# Editing a nanobody against a META domain-containing protein

The target, a META domain-containing protein from Paracoccaceae: MALATGACIADETMTTEPETGSAWELLRLDGAPFPARATLTFPEPGLVAGLAPCNSFSGDLLAPLPAFRLGPARVTRRACADLPAEGRFFAALGAVTMAAVQGDTLTLSAPGGPEMIFARVQP

The starting nanobody (VHH): QLQLVESGGGLVQAGGSLRLSCTASGSTLDMGWFRQGPGKEREFVAYIAEPVGMIYYADSVKGRFTISRDNAKNTLYLQMNSLKSEDTAVYYCAAVYTYGGKYYEVWGKGTRVTVSS

Folding the sequences together gives this model.
Amino acid sequence: MALATGACIADETMTTEPETGSAWELLRLDGAPFPARATLTFPEPGLVAGLAPCNSFSGDLLAPLPAFRLGPARVTRRACADLPAEGRFFAALGAVTMAAVQGDTLTLSAPGGPEMIFARVQP
Amino acid sequence: QLQLVESGGGLVQAGGSLRLSCTASGSTLDMGWFRQGPGKEREFVAYIAEPVGMIYYADSVKGRFTISRDNAKNTLYLQMNSLKSEDTAVYYCAAVYTYGGKYYEVWGKGTRVTVSS
Repeated sequence: MALATGACIADETMTTEPETGSAWELLRLDGAPFPARATLTFPEPGLVAGLAPCNSFSGDLLAPLPAFRLGPARVTRRACADLPAEGRFFAALGAVTMAAVQGDTLTLSAPGGPEMIFARVQP
Repeated sequence: QLQLVESGGGLVQAGGSLRLSCTASGSTLDMGWFRQGPGKEREFVAYIAEPVGMIYYADSVKGRFTISRDNAKNTLYLQMNSLKSEDTAVYYCAAVYTYGGKYYEVWGKGTRVTVSS
């Protein structure tokens, strides 16, 4: 049966969790384009890392995915002109509680809280 | 929307002092000072990152400038001492604030500082 290739298309209404080794770039925060560059990666189970606008960071997840509960982050101590955007990034990242992947989109969110939309990128 | 208004700029002789103020129209999280000199890109000067209250200074101003804030007045300060001609710039206040469960950044219009030699 030569017809089965169409059956491999994932249902875009299904959500999954971000897989180990995946990398993501922040596109939008609370519905608006994010004015600086920021990334999020999942290097190991229970670990999150990335690049904030001025600094690199890492931290442990305090609950298993798809919950998203970032503990205290380890952050480098560089200052740059994008510090306000970085402050906004970390504040939102500390307030989100859920992670959902649909296709090439990662959404971090919390009820009544911030929403962060990331696009998949190569690690 | 939250608004920021800077004040305290002016003309000052090298070696002198100025105190800048930035009053926010409401509560903020992070606040900081940035500057743009003639023909240059905007650069970081000093910043207070919340919630820990961590303070950063550009290397060029360490030991001469002091950032502080008064949360009861929603006001950020920059005490600038031992001013040099290279400190001549428009100084901008920036802040991060929360509204409706969301986070925003905002910038003031700036205050001009001119240091004469």

The site centres on a target helix that includes Leu83, Pro84, Gly87, Arg88 and Ala91, flanked by the loop around Arg77 and a patch near Asp30 and Pro114. The starting binder gathers Phe34, Tyr47, Val96, Glu105 and Trp107 around target Pro84. Each chain is numbered sequentially, with no antibody scheme, and CDR1 to CDR3 are the binder's variable loops.

All structures and binding changes here come from a computational model, and none is measured.

## Trial 1: phenylalanine in place of Tyr104

Is this CDR3 variant predicted to be a stronger or weaker binder than the starting design?

Result: Stronger. Both rings only graze target Arg88, and binder Tyr56 loses its contact with target Ala79, so the contacts do not explain why removing the hydroxyl helps. The variant becomes the current lead.

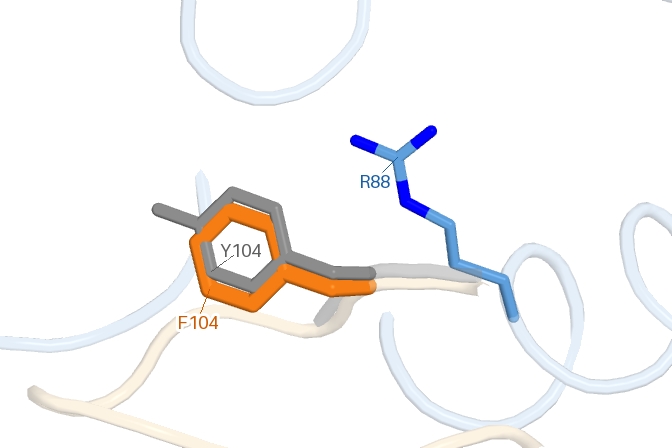
Phenylalanine in place of Tyr104 beside target Arg88, with the old side chain gray, the new one orange and the target blue. These views use one predicted model apiece and draw its polar contacts as dashes; some don't hold up in repeat predictions, and the text doesn't count them.

## Trial 2: threonine in place of Gly101, aspartate in place of Glu105

If we swap in these CDR3 edits, does the modelled binder hold the target any differently?

Result: Yes, it loses much of its hold. Binder Glu105 lies against target Pro84 and Ala85, hydrogen-bonding to the latter's backbone, while binder Gly101 skims target Gly112 to Pro114. The variant cannot be placed reliably. Aspartate may be too short, or threonine may strain a turn that needs glycine. Both edits are dropped.

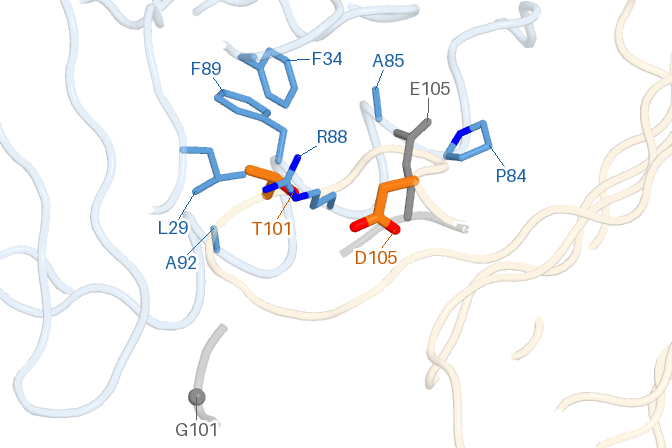
Aspartate in place of Glu105 and threonine in place of Gly101, laid onto the earlier pose, with target residues including Pro84, Ala85 and Arg88.

## Trial 3: serine in place of both Asp30 and Gly100

Do these serines, in CDR1 and CDR3, give better predicted affinity than the current lead has?

Result: No, far poorer. Binder Asp30 and Gly100 only brush target Gly87 and Gly112, respectively, yet the variant has no dependable binding position. Such faint contacts cannot explain the loss, though altered loop shape might. The current lead stays.

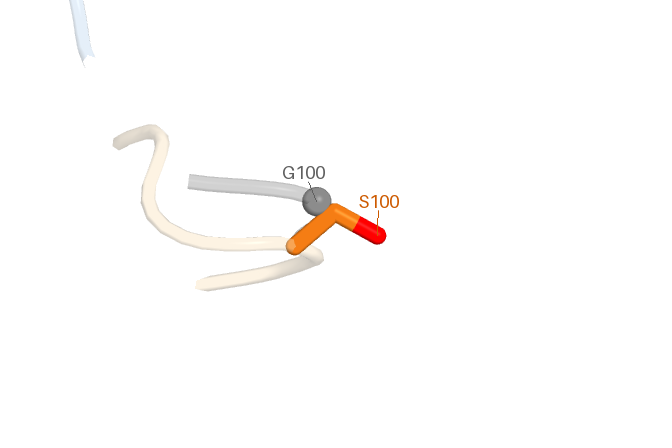
Serine in place of Gly100, with no target residue near enough to draw.

## Trial 4: threonine in place of Tyr47, serine in place of Gly101

Is this variant expected to be a stronger or weaker binder than the current lead?

Result: Much weaker. Binder Tyr47, at the edge of CDR2, covers target Leu83 and Pro84 and hydrogen-bonds to the Leu83 backbone. Threonine probably cannot reach as far, but binder Gly101 changes too, and the new complex is too uncertain to read. Neither edit is kept.

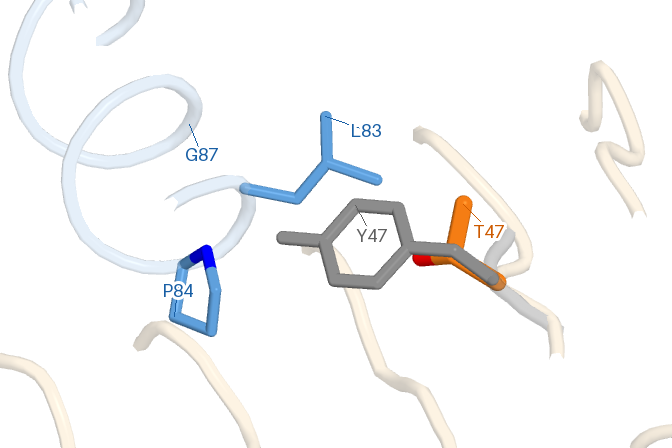
Threonine in place of Tyr47, laid onto the earlier pose beside target Leu83, Pro84 and Gly87.

## Trial 5: proline in place of Thr98, tyrosine in place of Phe104

With these CDR3 edits swapped in, does the predicted hold change?

Result: Yes, it improves. Binder position 98 has no lasting target contact before or after, position 104 still grazes target Arg88, and binder Tyr56 regains target Ala79. Restoring tyrosine leaves proline as the only difference from the start, so it earns the credit, perhaps by stiffening the loop. This becomes the current lead.

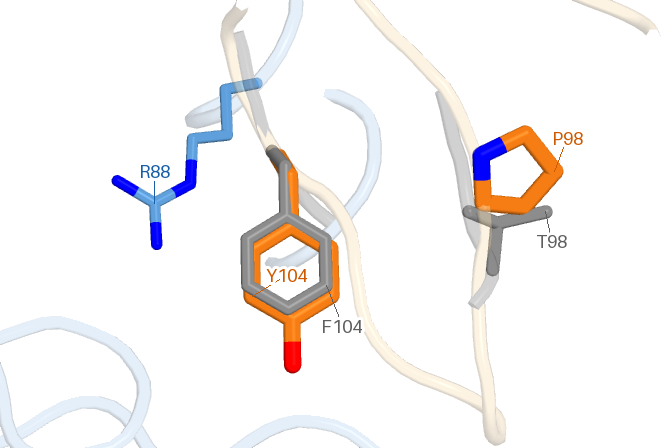
Proline in place of Thr98 and tyrosine in place of Phe104, with target Arg88.

## Trial 6: isoleucine in place of both Pro51 and Met54

Do these CDR2 isoleucines give better computed affinity than the current lead has?

Result: Yes, better affinity. Binder Pro51 makes no consistent contact, whereas Ile51 rests on target Gly87, Phe90 and Ala91, a nonpolar surface suited to a hydrocarbon side chain. Binder Ile54 keeps methionine's contact with target Arg77. Nearby, binder Val52 gains target Val75 and Phe90, and binder Tyr56 gains a hydrogen bond to target Asn55. The whole loop seems to settle closer, though neither edit can be credited alone. Both carry forward.

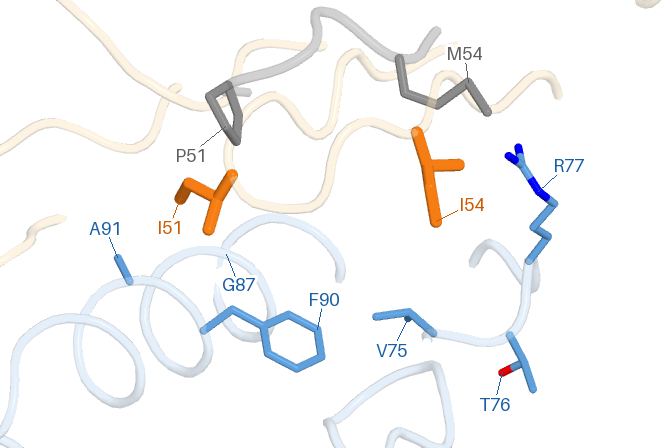
Isoleucine in place of Pro51 and Met54, with target Val75, Thr76, Arg77, Gly87, Phe90 and Ala91.

## Trial 7: methionine in place of Tyr47

Is the methionine variant predicted to bind more strongly or more weakly than the current lead?

Result: More weakly. Methionine still covers target Leu83 and Pro84 but has no hydroxyl to bond with the Leu83 backbone. That loss apparently outweighs a new hydrogen bond from binder Lys102 to the backbone of target Gly113. Tyrosine stays.

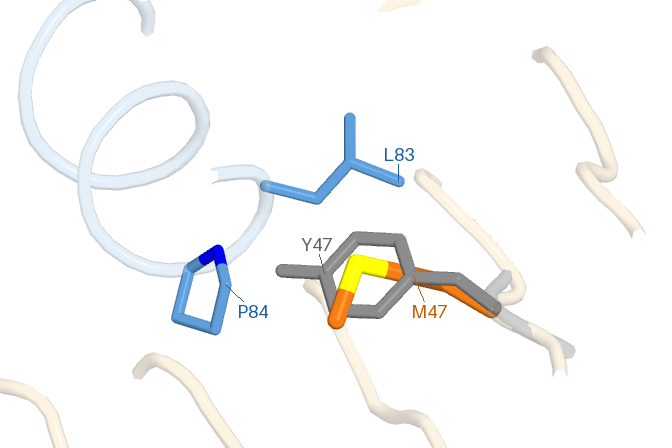
Methionine in place of Tyr47, beside target Leu83 and Pro84.

## Trial 8: arginine in place of Pro98

If we swap in arginine, does the modelled binder hold on any differently?

Result: Not really. Neither residue steadily touches the target, although binder Lys102 gains a hydrogen bond to the backbone of target Gly113. Since arginine does about as well, the gain in trial 5 may owe more to removing threonine than to proline's rigidity. The current lead keeps Pro98.

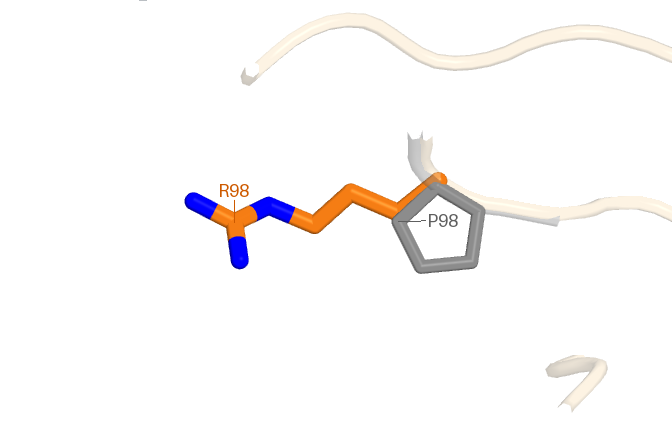
Arginine in place of Pro98, with no target residue close enough to show.

## Trial 9: tyrosine in place of Val96, asparagine in place of Gly101

Does this CDR3 pair improve on the current lead's predicted affinity?

Result: No, it is far poorer. Binder Val96 fits against target Pro84, Gly87 and Arg88, and the variant yields no trustworthy complex. Tyrosine may be too bulky there, or the loop may need binder Gly101, which only skims the target. Both edits are discarded.

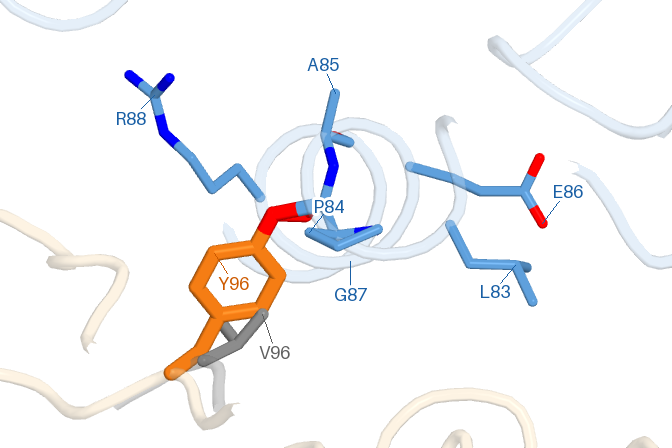
Tyrosine in place of Val96, with target residues Leu83 through Arg88.

## Trial 10: threonine in place of Val96

Is the threonine variant computed to be a stronger or weaker binder than the current lead?

Result: Much weaker. Threonine keeps valine's contact with target Arg88 but loses Pro84 and Gly87, and binder Tyr47 loses its hydrogen bond to target Leu83. The two side chains are similar in shape, with a hydroxyl replacing a methyl, which suggests that this spot needs a nonpolar group. Valine stays.

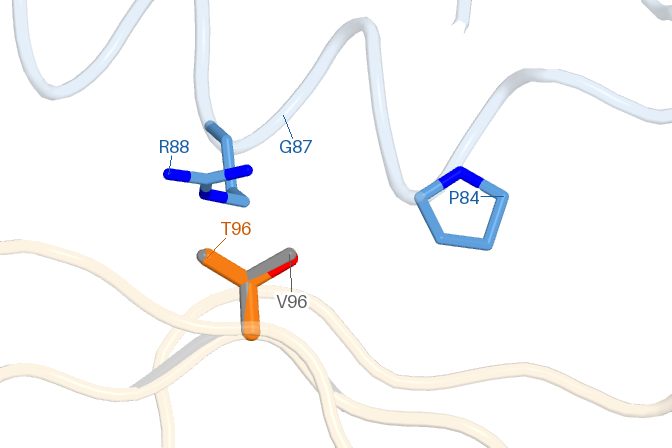
Threonine in place of Val96, beside target Pro84, Gly87 and Arg88.

## Trial 11: methionine in place of Tyr47, aspartate in place of Glu105

If we swap in both edits, is the binder expected to hold on differently?

Result: Yes, far less well. In the current lead, Tyr47 bonds to target Leu83, and binder Glu105 leans on target Pro84 and Arg88. The variant has no reliable placement. Methionine alone costs less in trial 7, so aspartate probably adds to the damage through its shorter reach. Neither edit is retained.

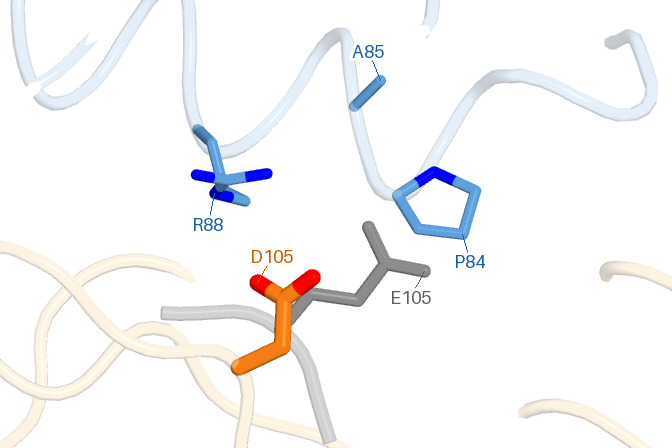
Aspartate in place of Glu105, with target Pro84, Ala85 and Arg88.

## Trial 12: serine in place of Ile51

Does serine here give better predicted affinity than the current lead has?

Result: No, about equal. Serine only brushes target Gly87, Phe90 and Ala91, where isoleucine sits snugly, and binder Tyr103 loses target Ala95. Isoleucine's packing therefore seems dispensable, and the gain in trial 6 may come from removing Pro51 or adding Ile54 in the binder. The current lead keeps Ile51.

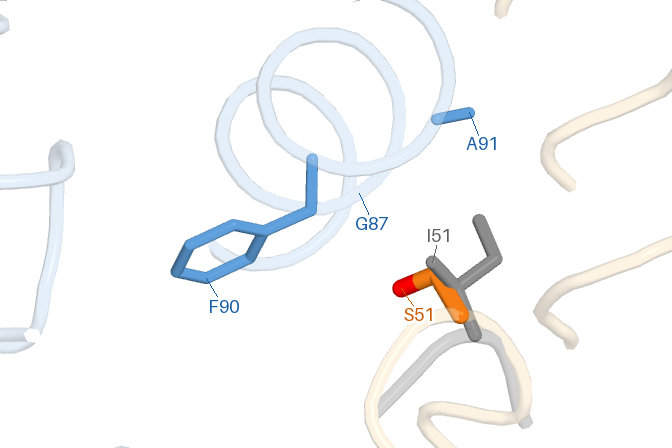
Serine in place of Ile51, facing target Gly87, Phe90 and Ala91.

## Trial 13: leucine in place of Val52, glutamine in place of Lys102

Is this variant modelled as a stronger or weaker binder than the current lead?

Result: Weaker. Leucine keeps valine's contacts with target Val75 and Phe90. Glutamine, like lysine, touches target Asp30, but loses target Gly113. Removing a positive charge beside an aspartate is a plausible cause, though leucine's different shape may contribute. The current lead is unchanged.

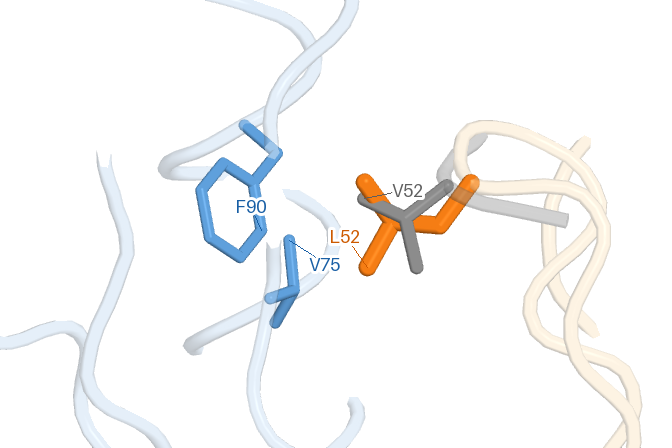
Leucine in place of Val52, beside target Val75 and Phe90.

## Trial 14: asparagine in place of Asp30, histidine in place of Lys102

With these edits swapped in, does the binder's predicted grip change?

Result: Yes, it loosens greatly. Histidine touches and hydrogen-bonds to target Asp30 but gives up lysine's contact with target Gly113. The binder's own Asp30 grazes target Leu83 and Gly87, while asparagine grazes only Gly87. Binder Tyr47 also loses its bond to the target backbone. That loss or either charge change could be responsible, and both edits are dropped.

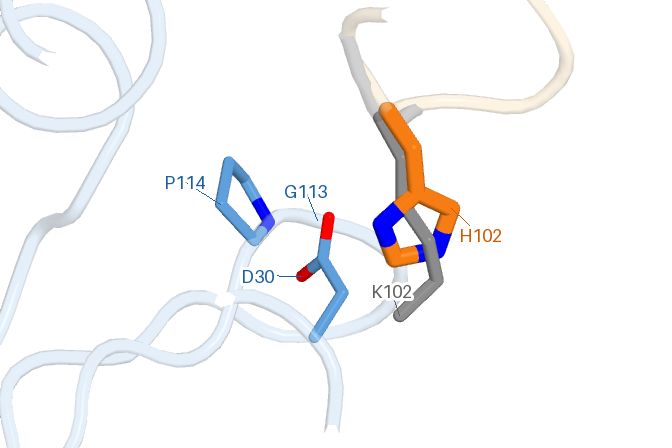
Histidine in place of Lys102, with target Asp30, Gly113 and Pro114.

## Trial 15: leucine in place of Asp30, isoleucine in place of Val52

Do these nonpolar residues give better computed affinity than the current lead has?

Result: No, far poorer. Binder Val52 sits against target Val75 and Phe90, while binder Asp30 lightly touches the helix. The variant's contacts are too uncertain to compare. Every variant lacking binder Asp30 so far falls sharply, hinting at a structural role, but isoleucine could also crowd its neighbours. The current lead stands.

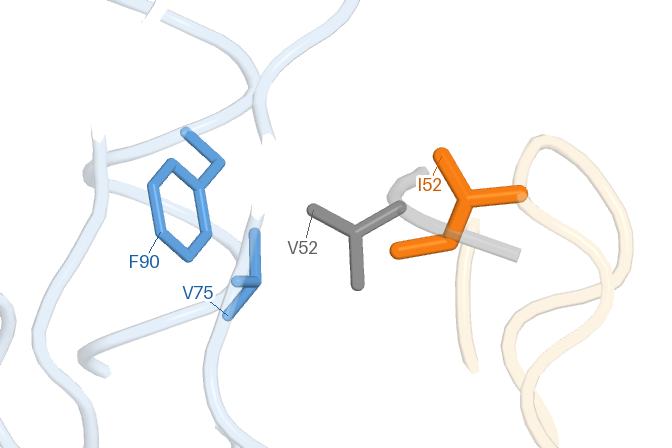
Isoleucine in place of Val52, laid onto the earlier pose beside target Val75 and Phe90.

## Trial 16: leucine in place of Ile51, tryptophan in place of Tyr103

Is this variant expected to bind more strongly or more weakly than the current lead?

Result: More weakly. Leucine retains target Phe90 but loses Gly87 and Ala91. Tryptophan preserves the hydrogen bond from the binder backbone to target Arg88 and the contact with target Ala91, but loses Ala92, Ala95 and Pro114. Because binder position 51 tolerates serine, the larger ring is the likelier cause, though it is not tested alone. Neither edit is kept.

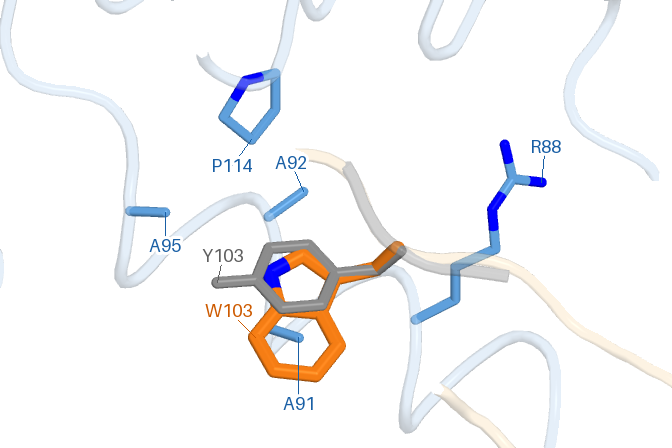
Tryptophan in place of Tyr103, with target Arg88, Ala91, Ala92, Ala95 and Pro114.

## Trial 17: tryptophan in place of both Val52 and Glu105

If we swap in two tryptophans, does the modelled binder hold on any differently?

Result: Yes, it loses hold badly. Binder Val52 meets target Val75 and Phe90, and binder Glu105 meets target Pro84 and Arg88, but no credible arrangement emerges for the variant. Either ring may be too large, and a negative charge near the arginine also disappears. The current lead remains.

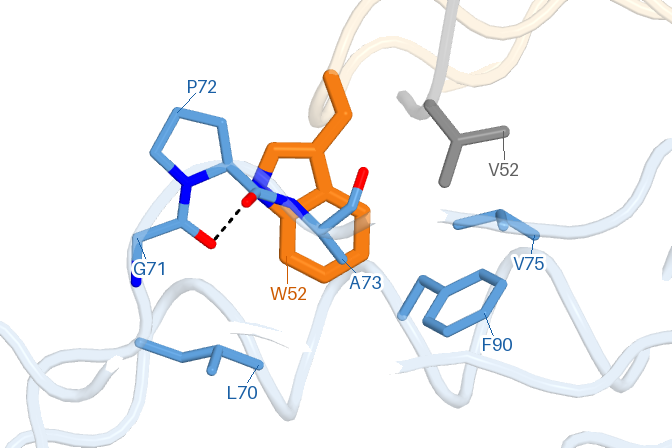
Tryptophan in place of Val52, with target residues including Leu70, Pro72, Val75 and Phe90.

## The best design and what this target wants

The best design overall comes from trial 6: QLQLVESGGGLVQAGGSLRLSCTASGSTLDMGWFRQGPGKEREFVAYIAEIVGIIYYADSVKGRFTISRDNAKNTLYLQMNSLKSEDTAVYYCAAVYPYGGKYYEVWGKGTRVTVSS

It carries isoleucine in place of Pro51 and Met54, and proline in place of Thr98. It is predicted to bind far better than the start, with a confidently modelled interface.

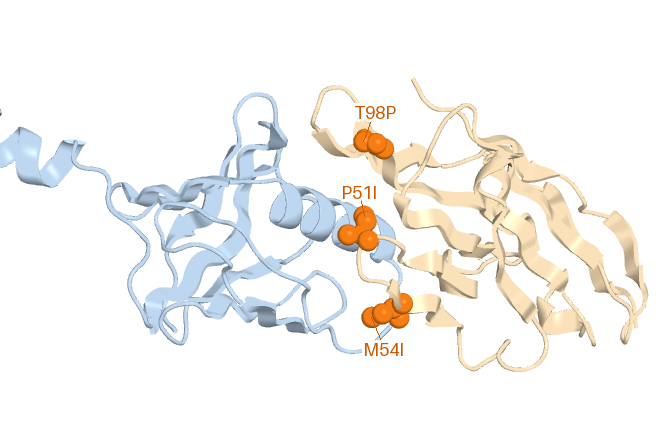
The final complex, with the target pale blue, the binder pale orange and side chains that differ from the start as orange spheres.

The predictions favor a close, mostly nonpolar fit around target Leu83, Pro84 and Gly87. The clearest preferences in the binder are compact, nonpolar Val96 and Tyr47, whose hydroxyl reaches the target backbone. Binder Phe34, Phe44, Tyr56 and Trp107 supply further aromatic contacts, although none is varied.

Around that core, the favored binder sets Val52 against target Val75 and Phe90, Ile54 against target Arg77, and Tyr103 across the helix alanines and target Pro114. Long, charged side chains sit near opposite charges, with binder Lys102 beside target Asp30 and binder Glu105 beside target Arg88. These preferences rest on paired edits and are less certain. Binder position 51 accepts isoleucine or serine, and position 98 accepts proline or arginine.

The predictions argue against adding polarity at binder position 96 or losing the hydrogen bond at 47. More tentatively, they disfavor shortening binder Glu105, adding bulk at 52, 96, 103 or 105, and replacing binder Asp30, Gly100 or Gly101, which may shape the loops despite making little contact.